# Side chains at a minibinder interface with a nematode galectin

The target is a galectin from Strongyloidea: MSNVQFSTEIYNPSNPIEVPVKGFTYGQRLRVVLKPTDKKDKKFHINLKNGDDIVVHFNPRLKDEALVFNSFYQGNWQYEERASVVFPFKKNEIYTIEFVATGQNSVTVHLNGMLLYEFKERQSGWSVSSIEVGGDVFIHSIHIG

The starting design is a 78-residue minibinder: MYEYKSERTGKIILMPSPLSEEEMYALVGLVMLAEKLGIPKYEMFAPYFSLSEEEREALYEPLREVAEAEGFRYVREV

The two are predicted to dock like this:
């Protein structure tokens, strides 16, 4: 049986954690397995970063039942996008979240294998050098490559 | 974190919570066993950690053998 192959897998990392990635180009994916926790802010984030910039900021907010997306470029938050879906996250349930680089200058976000949102790239020539996960979650694993 | 790398495939597994070198290696084996069985890796961890320390220690050798069969060797602490 062949496996869907991630070249690097990190188990039970600290929270927050930032993991280097060797680029993020068409056909590649990043996977995070996590469980939202019942903590004070009831929100968590996954950031695909390029140095100090955040190319994709994915920020589920359980209090607001909102899936918030943004980017951070040259020291400034850009504008928020919100997915128009029924809010899918419940506390204390485990979720597999995947980010897939498309050939159309976008990143698709999948939840347990289902397309959740497509985030269009805002800056031409962008790249991803790390993935960062934090907030009110238990992080089971991060899979890159 | 503790890095293990497969000499067969080049795959890297990082384990951040070691009680001992033996258990870290065993956990790499557990990950690979879950893959072979088609079981979500997070579903294997709860039953393993519900075992007593003595019961887990009894699994170190067979799990290490799984990891070694997949070519994994300890590389470094990162």
């Amino acid at each position: 049986m062949s496996n869907v192959q991630f070249s690097t897998e990190i188990y039970n990392p600290s929270n927050p954690i930032e993991v280097p990635v060797k680029g993020f180009t068409y056909g590649q994916r990043l996977r995070v397995v996590l469980k939202p926790t019942d903590k004070k802010d009831k929100k968590f984030h996954i950031n695909l970063k390029n140095g100090d910039d955040i190319v994709v900021h994915f920020n589920p907010r359980l209090k607001d039942e909102a899936l918030v997306f943004n980017s951070f470029y040259q020291g400034n938050w850009q504008y928020e996008e919100r997915a128009s879906v029924v809010f899918p996250f419940k506390k204390n349930e485990i979720y597999t979240i995947e980010f897939v680089a498309t050939g159309q200058n976008s990143v698709t976000v999948h939840l347990n294998g289902m397309l959740l949102y497509e985030f269009k790239e805002r800056q031409s020539g962008w790249s991803v050098s790390s993935i960062e996960v934090g907030g009110d979650v238990f992080i089971h694993s991060i899979h890159i490559g | 974190m503790y890095e293990y790398k497969s000499e067969r495939t080049g795959k890297i597994i990082l384990m951040p919570s070691p009680l001992s070198e033996e258990e870290m290696y065993a956990l790499v084996g557990l990950v690979m066993l879950a893959e072979k069985l088609g079981i979500p890796k997070y579903e294997m961890f709860a039953p393993y950690f519900s075992l007593s320390e003595e019961e887990r220690e009894a699994l170190y050798e067979p799990l290490r053998e799984v990891a070694e069969a997949e070519g994994f060797r300890y590389v470094r602490e990162v």

The site centers on the target strand from S7 to Y11, its flanking loops, and nearby I94 and H140. The binder's second strand pairs with this strand, while its first strand and helices supply side chains around it. All structures and binding outcomes here are computed predictions, not measurements. Each variant is made from the current lead, initially the starting design, and its mutations carry forward only if it takes that place.

## The second helix and the binder's sheet

Binder Y42, in the second helix, rests against target V33, I94 and H140. What does Y42E do?

It is predicted to impair binding. No reliable bound arrangement emerges, possibly because a charged carboxylate suits this largely nonpolar patch poorly.

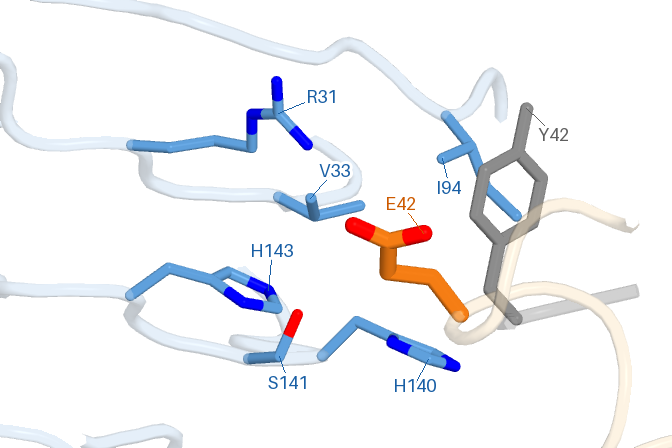
Y42E is shown near target V33, I94 and H140, with the old side chain gray, the new one orange and target residues blue. Throughout, dashed lines are the polar contacts of just the one model drawn; only those that persist from model to model count as bonds in the text.

Binder Y4, in the first strand, makes no lasting contact with the target. Does removing its hydroxyl with Y4F matter?

The variant is predicted to bind far more tightly and becomes the current lead. F4 has no lasting target contact either, so the contacts do not explain the gain.

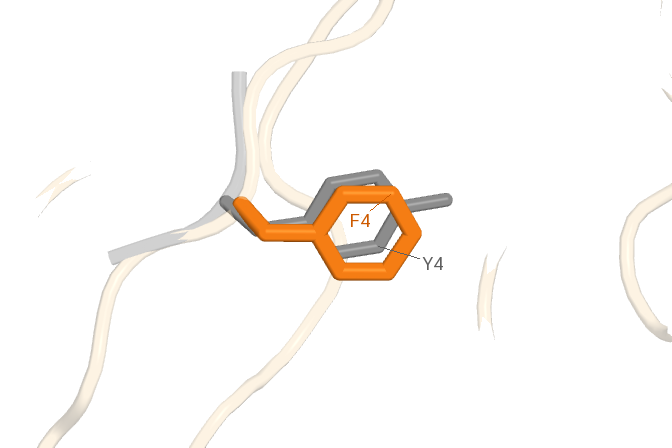
Y4F is shown, with no target residue close enough to draw.

Binder P16 sits in the loop after the second strand, against target N12. How does P16G fare?

Predicted binding is about the same, and P16 stays. Glycine forms a backbone hydrogen bond with target Y11, which may offset the loss of proline's packing and rigidity.

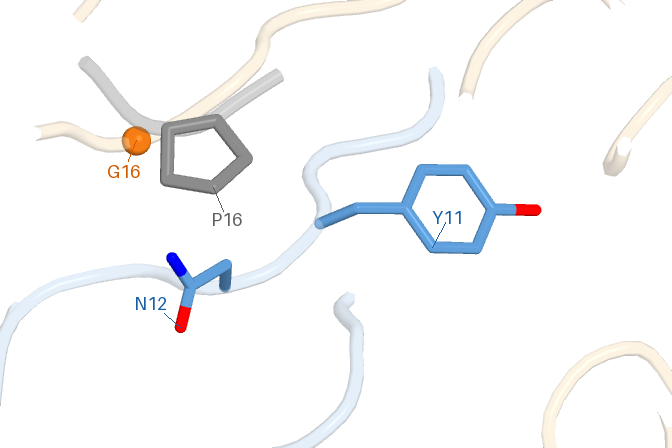
P16G is shown beside target Y11 and N12.

Binder M1 reaches from the first strand to target I10 and P13. What follows from M1V?

Binding is predicted to be far weaker. Valine only grazes I10 and no longer meets P13, suggesting that this position needs reach as well as nonpolar character.

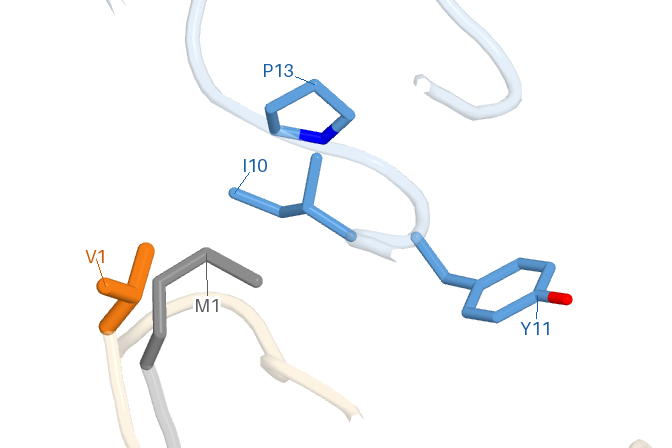
M1V is shown with target I10, Y11 and P13.

Binder I12, in the second strand, makes backbone hydrogen bonds with target S7 and E9 and leans on T8, while binder P16 meets target N12. What is the effect of I12V+P16I?

The pair is predicted to impair binding severely, and the binder cannot be placed with confidence. Reduced packing at position 12 or an altered loop could be responsible, but the effects cannot be separated.

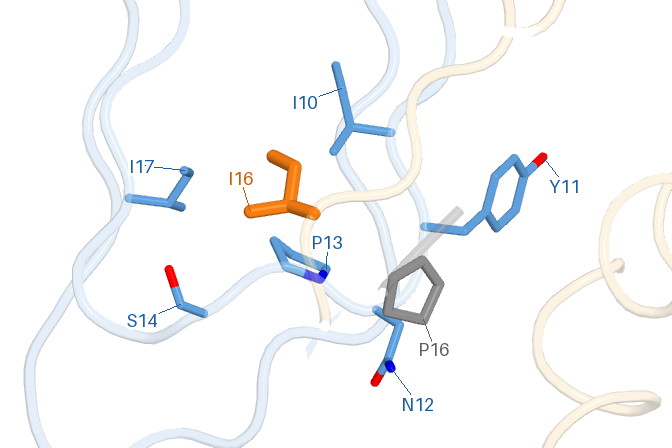
P16I is shown near target Y11, N12 and P13.

## Around target E9 and Y11

Binder M15, in the second strand, lies against target Y11. What happens with M15Q, which is similar in length but polar?

This variant is predicted to bind much more weakly. Glutamine hardly meets Y11, and target E9 loses both its salt bridge to binder K41 and its proximity to binder E35. Nonpolar packing on the ring probably helps seat the neighboring helices.

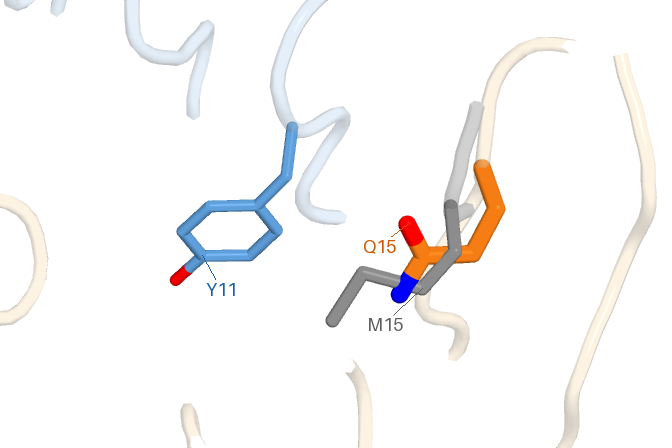
M15Q is shown beside target Y11.

Binder E35, in the first helix, puts a negative charge near that of target E9. What does E35Q change?

Predicted binding hardly moves, so E35 remains. Glutamine removes the like-charge pairing but makes no consistent target contact, which suggests that the repulsion costs little.

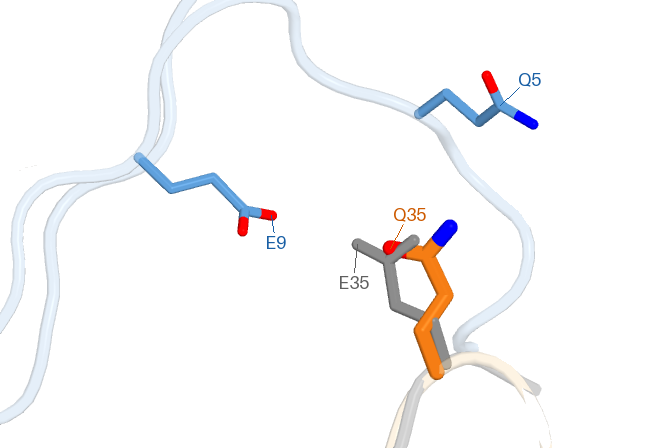
E35Q is shown with target Q5 and E9.

Binder V31, also in the first helix, touches target Y11. How does V31R compare?

A large loss of binding is predicted, with no dependable model of the complex. Although target E9 offers an opposite charge nearby, arginine may be too long and polar for the space beside Y11.

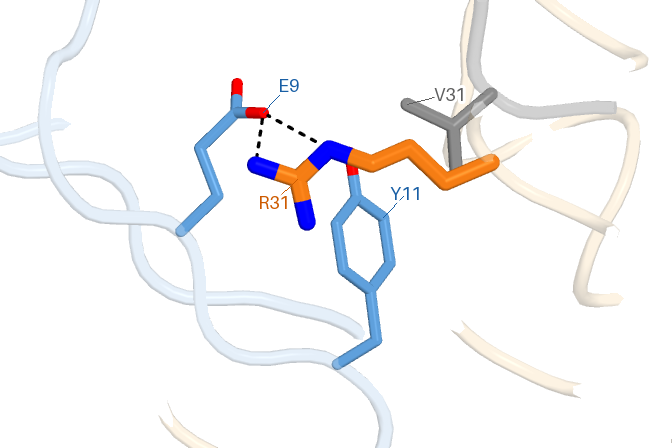
V31R is shown near target E9 and Y11.

## The paired strands and the helices beside them

Binder I12 and L14 hydrogen-bond through their backbones to the target strand, and their side chains cover target T8 and I10, respectively. What comes of I12Q+L14T?

The variant is predicted to bind far more weakly, and its placement is uncertain. Polar side chains may shelter the strand pairing less well, though neither mutation can be blamed alone.

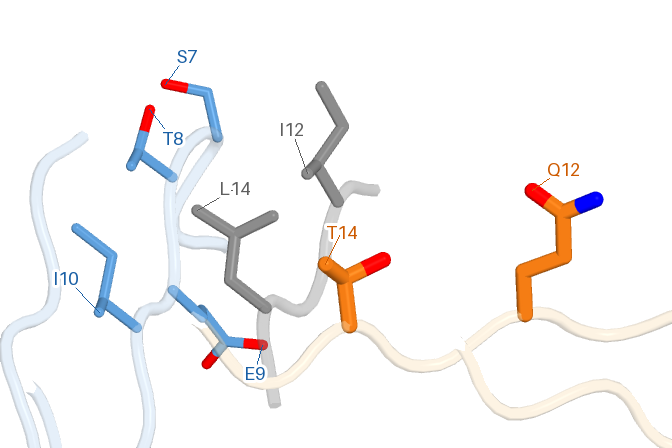
I12Q+L14T is shown along target S7, T8, E9 and I10.

Binder I12 lies on target T8, and binder F45, in the second helix, lies on target Y11. What if both become leucine, in I12L+F45L?

Binding is predicted to be essentially unchanged, and neither mutation is kept. L12 preserves the backbone bonds and T8 contact, while L45 still meets Y11. Leucine seems an adequate nonpolar substitute in this setting.

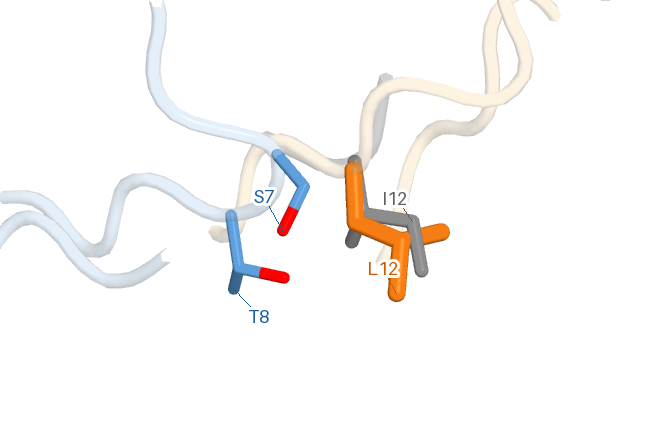
I12L is shown beside target S7 and T8.

Binder M24, in the first helix, and P47, in the second, have no consistent contact with the target. What does M24A+P47A do?

It is predicted to improve binding and becomes the current lead, retaining Y4F. Neither alanine engages the target, and binder Y42 loses contact with target V33. Alanine's preference for helices might steady the fold, but the contacts explain neither the gain nor which mutation supplies it.

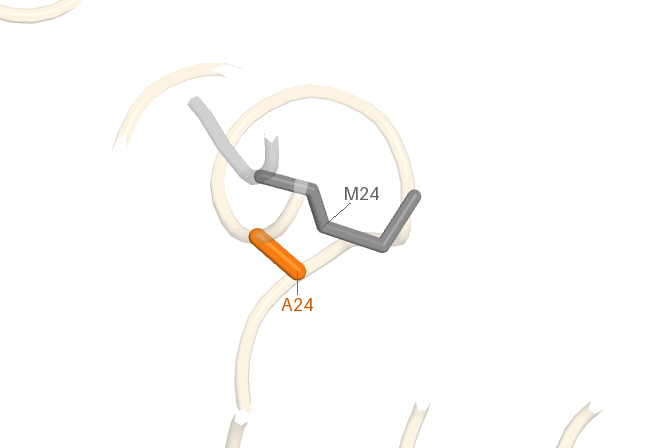
M24A is shown, with no target residue within drawing range.

In the second strand, binder K11 forms a salt bridge with target E9, and binder M15 touches target Y11. How does K11A+M15L fare?

Weaker binding is predicted. A11 loses the bridge and only brushes target S7, L15 still meets Y11, and binder E35 is no longer near E9. The missing bridge is a plausible cause, although M15L may contribute.

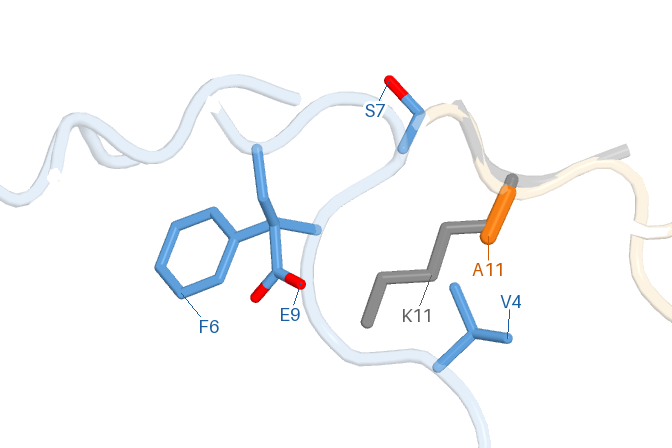
K11A is shown with target V4, F6, S7 and E9.

Binder V31 offers target Y11 a small nonpolar surface. What is the result of V31E?

It is predicted to impair binding greatly. Glutamate touches and hydrogen-bonds to Y11 but brings its charge close to target E9. Other contacts shift: binder P16 gains Y11, binder K41 loses it, and binder I12 leaves target T8. Together with V31R, this suggests that position 31 tolerates neither charge well.

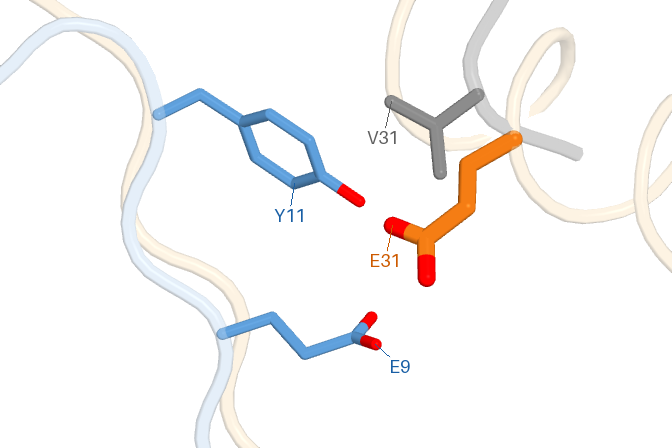
V31E is shown beside target E9 and Y11.

Binder I12 pairs with the target strand and rests on T8. What does the bulkier I12W bring?

The variant is predicted to bind more weakly. Tryptophan keeps the backbone bonds and T8 contact, and binder Y42 even gains target F138, so the contacts leave this loss unexplained.

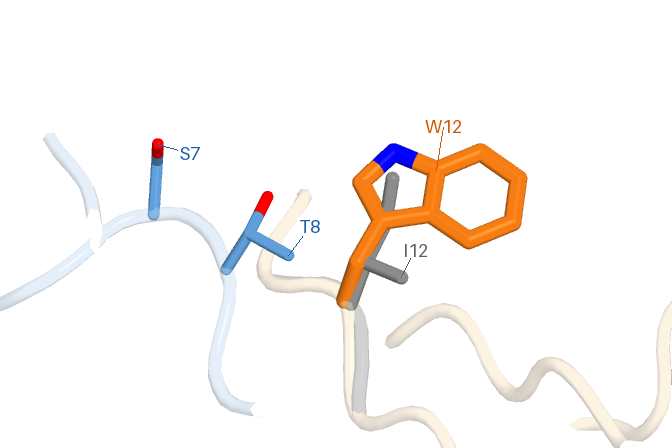
I12W is shown next to target S7 and T8.

Binder L14 bonds through its backbone to target E9 and Y11 and covers I10, while binder V31 touches Y11. What happens with L14D+V31I?

Predicted binding falls steeply, and no convincing complex results. Aspartate would put a charge against nonpolar I10 and near E9, making it the likelier cause, but V31I is not tested alone.

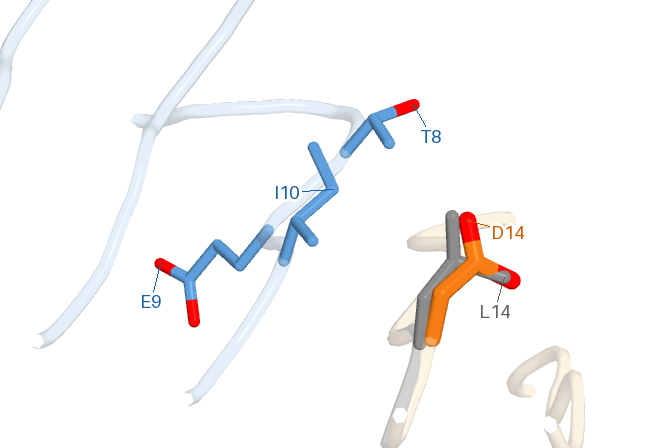
L14D is shown near target T8, E9 and I10, with the variant laid onto the earlier design's pose.

## Between the target strand and H140

Binder K41, in the second helix, forms a salt bridge with target E9 and lies against Y11. What does K41T do?

It is predicted to bind more tightly and becomes the current lead. Threonine gives up the bridge, keeps Y11 and hydrogen-bonds to target H140. Binder Y42 adds contact with target F138 and a backbone hydrogen bond to H140, so the shorter side chain may let the helix settle against this patch.

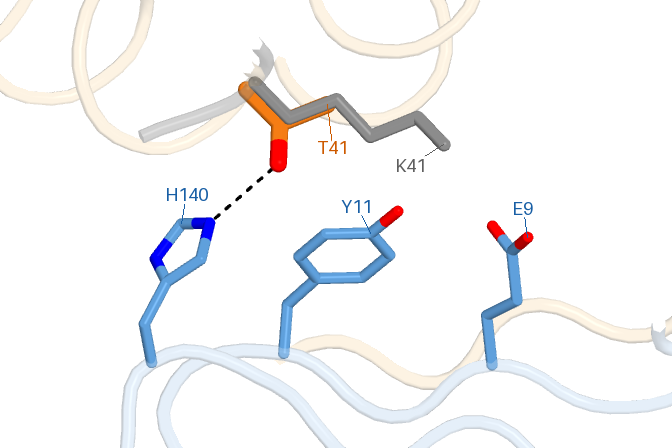
K41T is shown with target E9, Y11 and H140.

Binder Y42 now touches target I94, F138 and H140, with hydrogen bonds to target K35 and H140. How does Y42P compare?

Little change in binding is predicted, and Y42 stays. Proline keeps only the packing against I94 and H140. Given the Y42E result, nonpolar contact here may matter more than the hydrogen bonds.

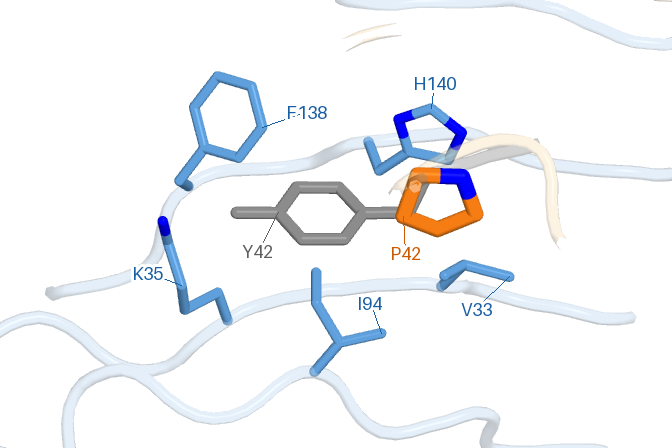
Y42P is shown among target K35, I94, F138 and H140.

Binder L14 covers target I10, and binder F45 now spans target Y11, N12 and H140. What follows from L14V+F45L?

The pair is predicted to impair binding. V14 keeps its backbone bonds and I10 contact, but L45 only skims its partners, and binder Y42 loses target F138. F45L is tolerated alongside I12L in an earlier lead, so either the ring matters more after K41T or L14V carries a cost.

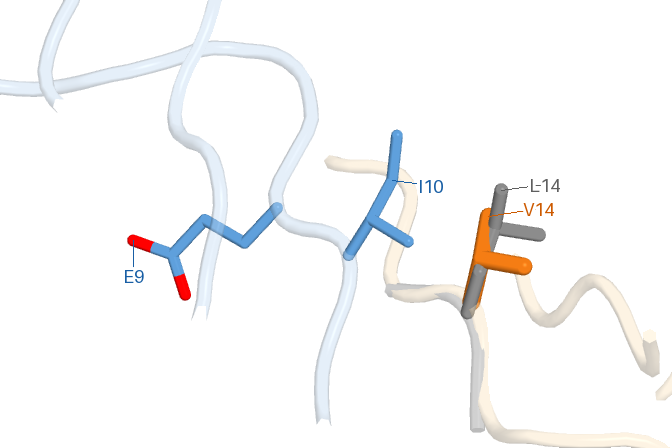
L14V is shown beside target E9 and I10.

## The whole interface

The best design in the series carries Y4F+M24A+K41T+P47A and is predicted to bind far more tightly than the start.

Its sequence is: MYEFKSERTGKIILMPSPLSEEEAYALVGLVMLAEKLGIPTYEMFAAYFSLSEEEREALYEPLREVAEAEGFRYVREV

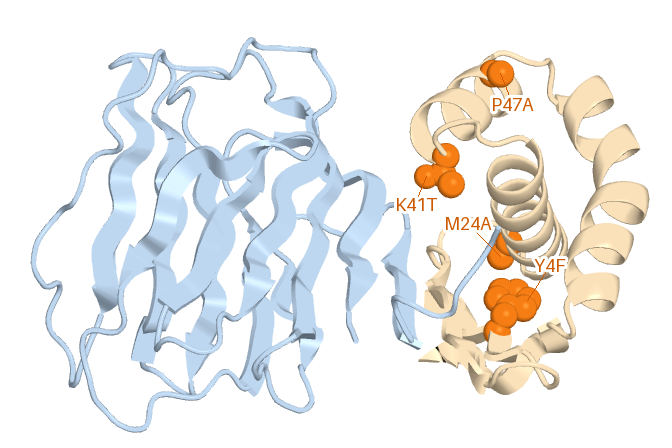
The final complex is shown with the target pale blue, the binder pale orange and side chains that differ from the start as orange spheres.

The predictions favor a binder strand paired with target S7 to Y11, with medium-sized nonpolar side chains at binder positions 12 and 14 and a long one at position 1 reaching target I10 and P13. Around target Y11, they favor nonpolar packing from binder M15, V31 and F45. Binder K11 is probably worth keeping for its salt bridge to target E9, whereas position 41 does better with a threonine that bonds to target H140. Binder position 42 can be tyrosine or proline, both of which cover target I94 and H140. Away from the interface, the predictions favor F4 and the combination of A24 and A47.

They disfavor charge at binder position 31, glutamate at 42, glutamine at 15, valine at 1 and tryptophan at 12, as well as combinations that put a polar side chain at 14.